# Varying a minibinder against a bacterial DUF3168 protein

The target is a bacterial DUF3168 domain-containing protein: MDIRAYIEEKTGLPTAEVAFPNEQKLPYVIILDNTGEDGDDYHAQLLSHELAVEFYAQRIDPRNEKKLEDIFKKQKWKVKKARTWIKSEGMFETIYETNFIEKR

The starting minibinder has 78 residues: MSEVEKEALKVARELMKKNPDHKEEVLEIFEEVLATPFPDSDTVKEGFRKRGLTLIHKSISRSLIKYIQKALKRELAQ

Backbone model:
């Protein structure tokens, strides 16, 4: 599953892995997907995901938060949510963190 | 190596290069930041500012902080 593309499609929000190549207008999403593999070259592999979905907005934005949260519910991801105000950037950062296993 | 781990290593190396006589202090900053409730880019900036060390990055994603700390620790162990 291409998580970046899926989030962008379902939410309509600009979404990038790690960073956008150019400055991006709010609101937007950044994902950090740290993956690890178990198995070998000759067997089915399990792909672990340490995923953070970072939503940036000028104001608290319940509509877009709901779109993201609906994705997490559909995927059955158990997320931890934390929102903070970033003074230097003048924006809210809402982070959803989850871990899951993908069978390949 | 994941794209997250690659970016974290790049940032760790840039920070050590900009603070060559204070590499252990750079690691200490990230360790202190991770001990803070809800750390963010401003928490990192304050750590560098307090010590008079150089931070060239405008903003560091909160989720990237832990990967940077791991990269710093690994680089200093070599």

The site lies mostly on the target's strands, where hydrophobic L32, I86, M91 and I95 mix with N34, Y56 and the acidic E50, E54, E93 and E97. Loop residue V18 and a helical stretch, K87 to E89, complete it. The binder sets helix 1 against target V18 and L32 to N34, helix 3 against K87 and S88, and helix 4 across the strands.

All structures and outcomes here are computed predictions, plausible but untested by experiment. Each variant is made from, and compared with, the best design so far, called the template.

## 1. S59->H

Binder S59, in the loop before helix 4, only grazes target E89. The binder bearing S59->H is predicted to stick far better than the template, and takes its place.

The histidine hydrogen-bonds to target Y56 and E93 and rests against Y56, I86 and M91. Binder K58 gains a salt bridge to target E89, although binder D42 and S63 lose some contacts. The ring probably fills space that serine leaves empty, satisfying polar and hydrophobic neighbours together.

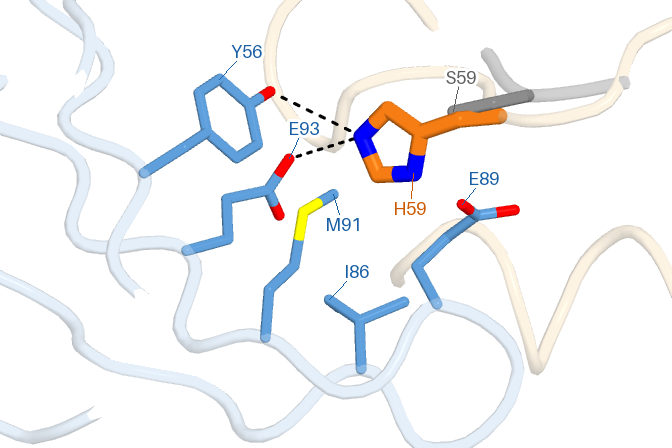
S59->H with target Y56, I86, E89, M91 and E93; in close-ups the old side chain is gray, the new one orange and target residues blue. These views use one predicted model apiece and draw its polar contacts as dashes; some don't hold up in repeat predictions, and the text doesn't count them.

## 2. V4->K

Binder V4, in helix 1, sits against target L32 and D33. The V4->K variant seems, in the prediction, to bind far less strongly than the template.

No reliable bound arrangement emerges, so there are no new contacts to interpret. A long, charged side chain plausibly suits the target's leucine poorly.

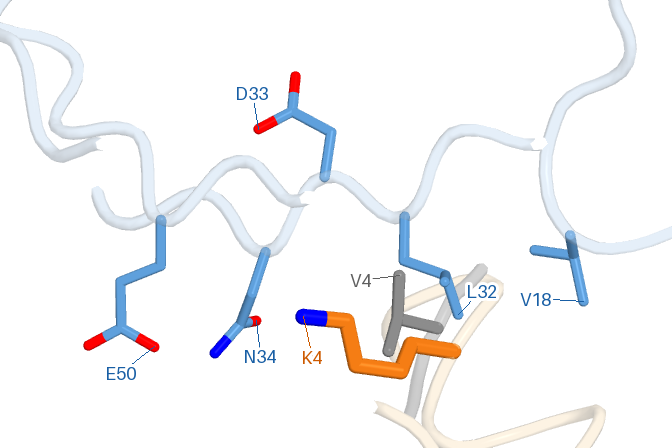
V4->K with target V18, L32, D33, N34 and E50.

## 3. S61->K

Binder S61, just ahead of helix 4, hydrogen-bonds to target E54. With S61->K in place, the binder is expected to underperform the template by a wide margin.

Its position on the target becomes uncertain. Lysine might look a natural partner for the nearby glutamates, but it may simply be too long for this spot.

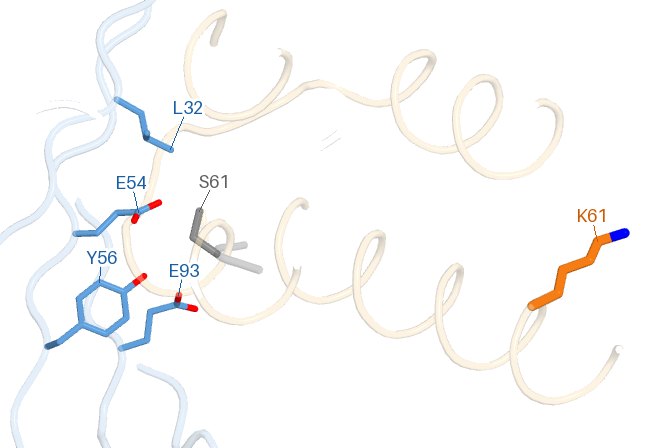
S61->K laid onto the template's pose, with target L32, E54, Y56 and E93.

## 4. S2->Y

Near the binder's N-terminus, S2 lies against target N34 and hydrogen-bonds to it. Introducing S2->Y sharply decreases predicted affinity relative to the template.

The tyrosine finds no lasting partner, and helix 1 loosens, with binder V4 leaving target D33 and binder E5 leaving N34. Helix 4 picks up contacts with target L32 and N34, apparently without compensating. The serine likely pins this end of the binder.

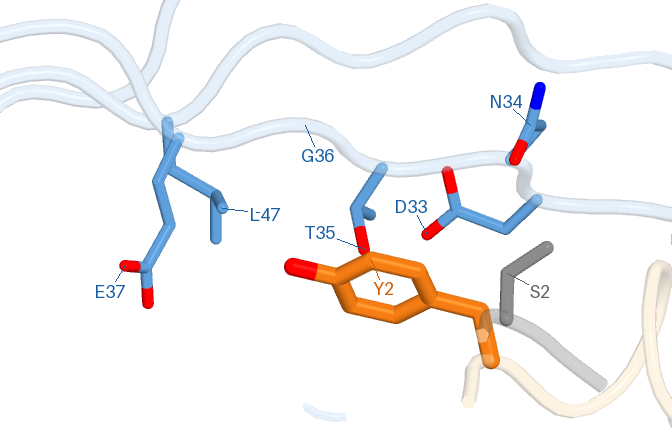
S2->Y with target D33, N34, T35 and their neighbours.

## 5. S2->H

This mutation replaces the same serine, the partner of target N34, with a smaller, polar ring. The binder bearing S2->H is modelled as sticking far worse than the template.

Histidine also fails to engage the target steadily, and binder E5 again loses N34. Being able to hydrogen-bond seems insufficient here; serine's short reach probably matters too.

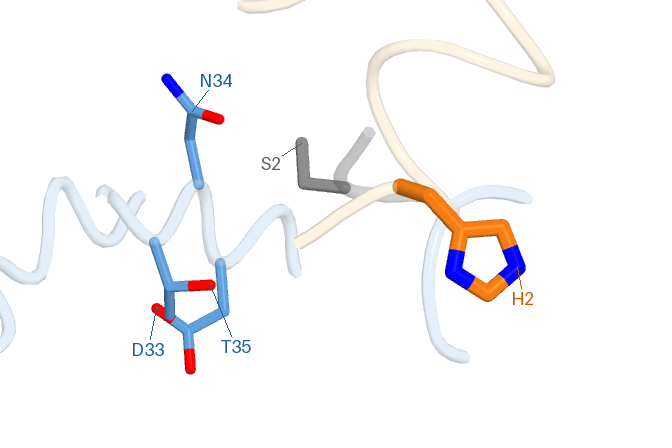
S2->H with target D33, N34 and T35.

## 6. Y67->R

Binder Y67, in helix 4, leans on target N34 and hydrogen-bonds to target E50. The Y67->R variant is predicted to bind much less strongly than the template.

Arginine forms a salt bridge with E50, but both it and binder E5 are out of contact with N34. An ion pair is apparently a poor exchange for a ring that covers one residue while its hydroxyl reaches another.

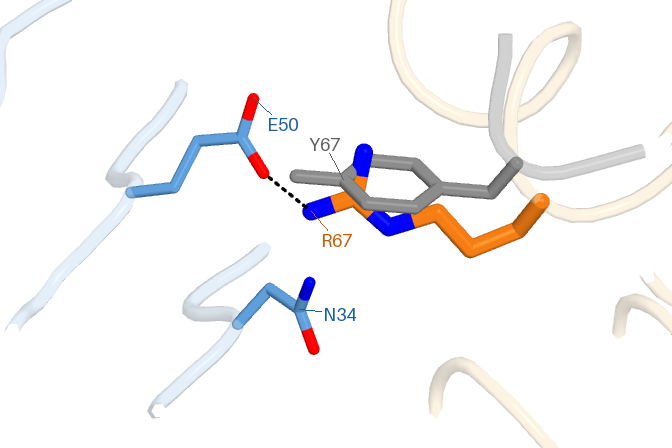
Y67->R with target N34 and E50.

## 7. V4->L

Here binder V4, which meets target L32 and D33, grows by one carbon. With V4->L in place, the modelled binder falls far short of the template.

Leucine keeps L32 but trades D33 for N34, while binder S2 and E5 lose their hold on that asparagine. Taken with the lysine variant, this suggests a space sized for valine, where a longer side chain displaces its neighbours.

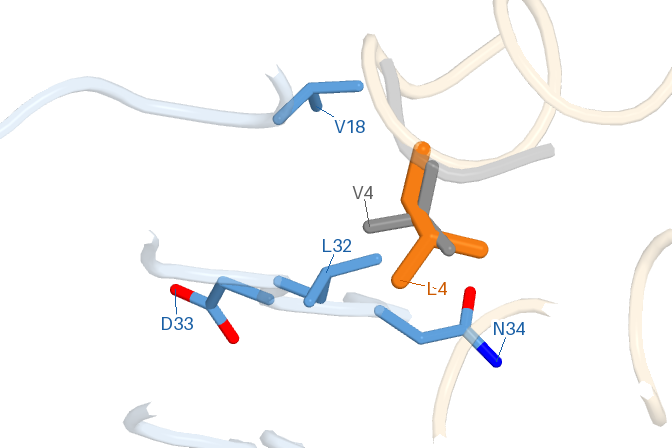
V4->L with target V18, L32, D33 and N34.

## 8. R62->Y

Binder R62, at the start of helix 4, lies across target I95. Introducing R62->Y lowers computed affinity below the template's.

Tyrosine keeps I95, adds target E97 and makes a backbone hydrogen bond to target E93, while binder S63 and L64 also gain contacts. These gains do not explain the result. Losing a positive charge over an acidic surface is one possible cost.

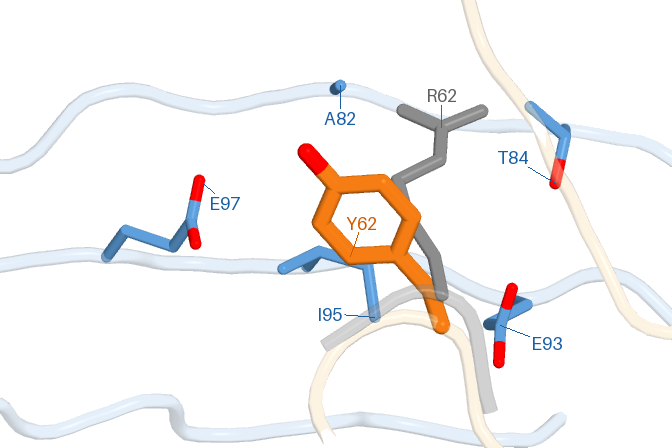
R62->Y with target A82, T84, E93, I95 and E97.

## 9. D40->Y

Binder D40, in the loop before helix 3, touches target T84 and I86. The binder bearing D40->Y is expected to stick far worse than the template.

The complex cannot be modelled with confidence, so any reason is tentative. The ring may be too bulky, or the loop may need aspartate to hold its shape.

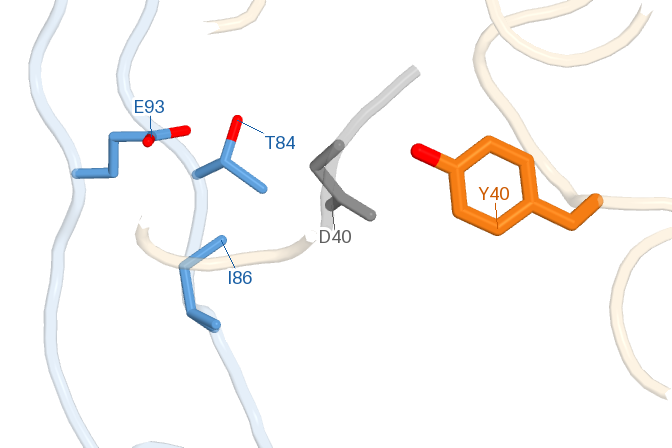
D40->Y laid onto the template's pose, with target T84, I86 and E93.

## 10. S63->E

Binder S63, in the first turn of helix 4, hydrogen-bonds to target E54. By prediction, the S63->E variant binds less strongly than the template.

Glutamate reaches target A52, I95 and E97, but makes no bond to E54 and brings its charge close to that of E97. Repulsion on this acidic patch probably outweighs the added packing.

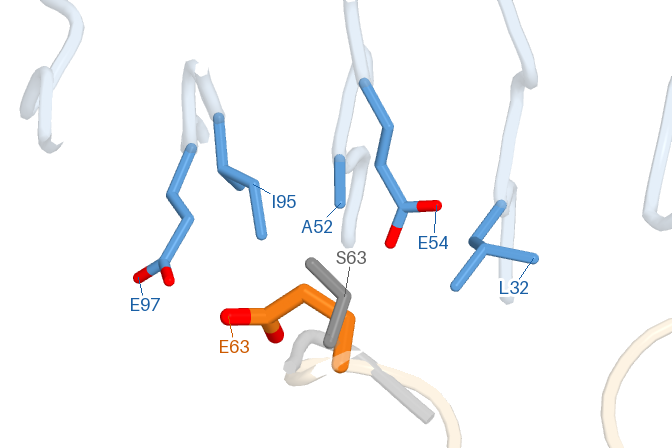
S63->E with target L32, A52, E54, I95 and E97.

## 11. S63->G

The same serine, bonded to target E54, now loses its side chain altogether. With S63->G in place, the binder is predicted to outperform the template, and the mutation is carried forward alongside H59.

Glycine hydrogen-bonds to E54 through its backbone. Binder F38 and H59 gain contacts with target A82 and E89 respectively, and binder D42 regains the backbone of target S88. Glycine usually costs helix stability, but here it may let the main chain settle closer to the strands.

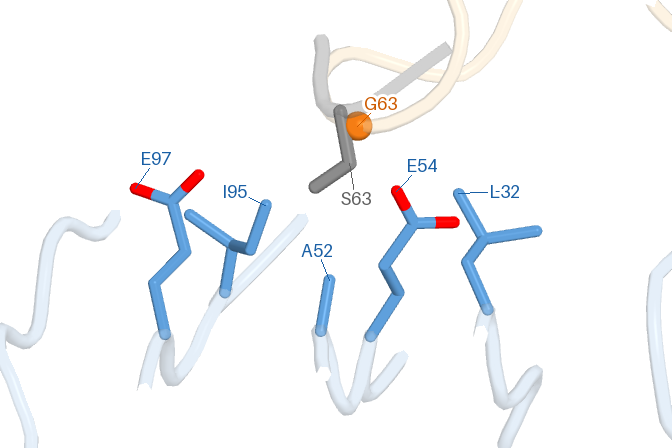
S63->G with target L32, A52, E54, I95 and E97.

## 12. E5->Q

Binder E5, in helix 1, rests against target N34. Introducing E5->Q leaves predicted affinity essentially unchanged, and the template keeps its glutamate.

Glutamine makes the same contact. The two side chains have similar shapes, so the charge seems to matter little.

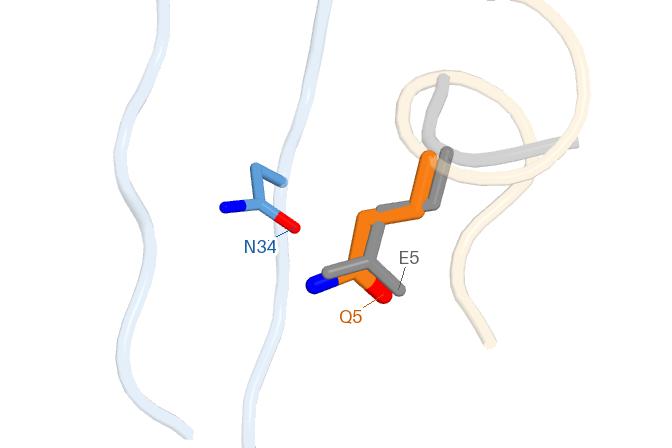
E5->Q with target N34.

## 13. S61->P

Binder S61 still hydrogen-bonds to target E54 in the current template. The binder bearing S61->P is computed to stick better, and becomes the template, retaining H59 and G63.

Proline only brushes target L32, E54, Y56 and E93, but the backbone of binder R62 now bonds to E54. The compact ring may fix the entry into helix 4 so that its free amides face the carboxylate. Since the hydroxyl is dispensable, lysine's trouble here more likely came from its length or charge.

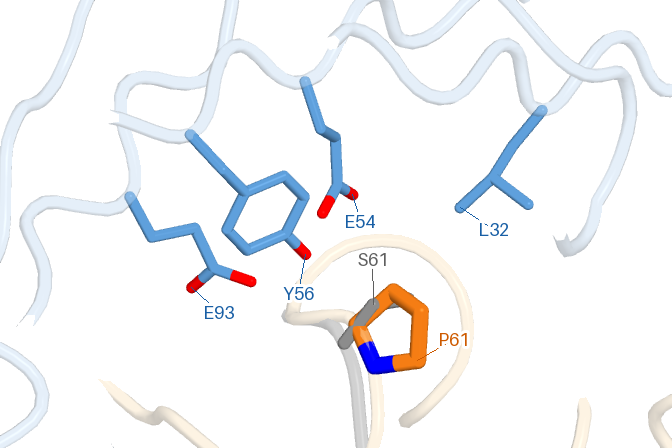
S61->P with target L32, E54, Y56 and E93.

## 14. L64->K

Binder L64, in helix 4, makes only glancing contact with target L32 and E54. The L64->K variant appears in the model to bind far less strongly than the template.

Lysine lies against target V18 and L32, while binder V4 loses target D33 and binder D42 loses the backbone of target S88. A charge beside hydrophobic residues is probably costly, and leucine may also support the binder's own fold.

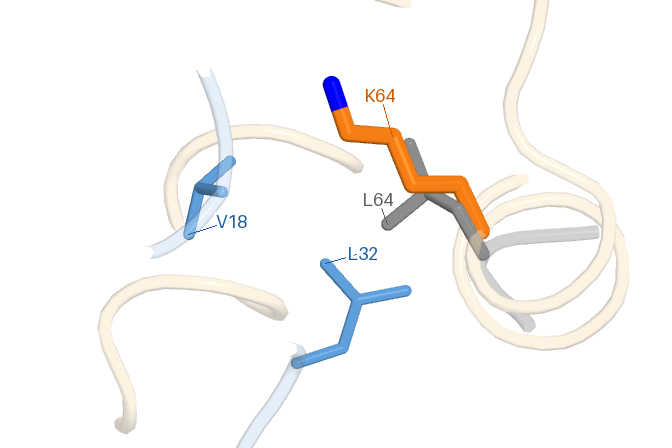
L64->K with target V18 and L32.

## 15. I60->K

Binder I60, in the loop between H59 and P61, scarcely reaches target E93. With I60->K in place, the binder is predicted to underperform the template badly.

No dependable placement results, and so slight an original contact cannot explain the loss. Isoleucine may brace the loop from within, positioning its neighbours.

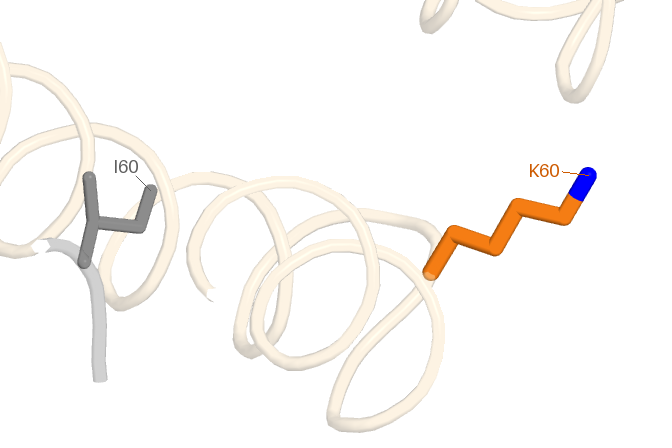
I60->K laid onto the template's pose, with no target residue close enough to draw.

## 16. D40->R

In this template, binder D40 contacts target I86. Introducing D40->R greatly decreases modelled affinity.

Arginine leaves I86 and merely skims target T84, and binder D42 loses its bond to the backbone of target S88. Both replacements tried here are larger and remove the negative charge, so either property could disturb the approach of helix 3.

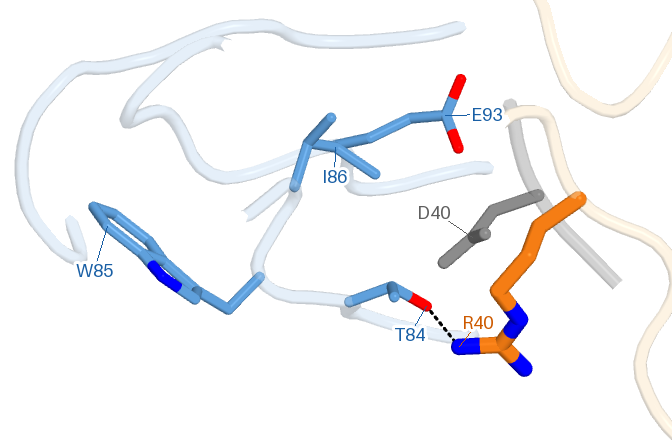
D40->R with target T84, W85, I86 and E93.

## What this target wants from a binder

The best design of the series, predicted to bind far better than the start, is S59->H/S61->P/S63->G: MSEVEKEALKVARELMKKNPDHKEEVLEIFEEVLATPFPDSDTVKEGFRKRGLTLIHKHIPRGLIKYIQKALKRELAQ

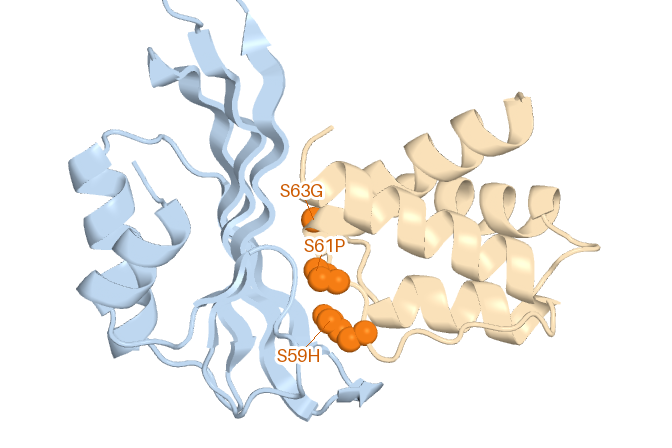
The final complex, with the target pale blue, the binder pale orange and side chains that differ from the start as orange spheres.

The predictions favor a close fit where the binder's loop enters helix 4. Histidine at 59 supplies both packing and hydrogen bonds among target Y56, I86, M91 and E93. With proline at 61 and glycine at 63, the binder's backbone engages target E54 and E93. Arginine is preferred to tyrosine at 62, over target I95, while the reverse holds at 67, where tyrosine spans target N34 and E50.

On the flanks, they favor short side chains: binder S2 bonded to target N34, V4 against target L32 and D33, and D40 beside target I86. Binder position 5 accepts glutamate or glutamine. Binder D42, K45 and K58 make polar contacts with target K87 to E89, and binder E7 meets target V18, though these positions were not varied.

The changes to avoid are extra bulk at binder positions 2, 4 and 40, an acid at 63, and lysine at 4, 60, 61 or 64. Binder I60 and L64 are best kept despite their slight contact with the target. Acidic as the site is, every mutation to lysine or arginine tried here is predicted to weaken binding greatly.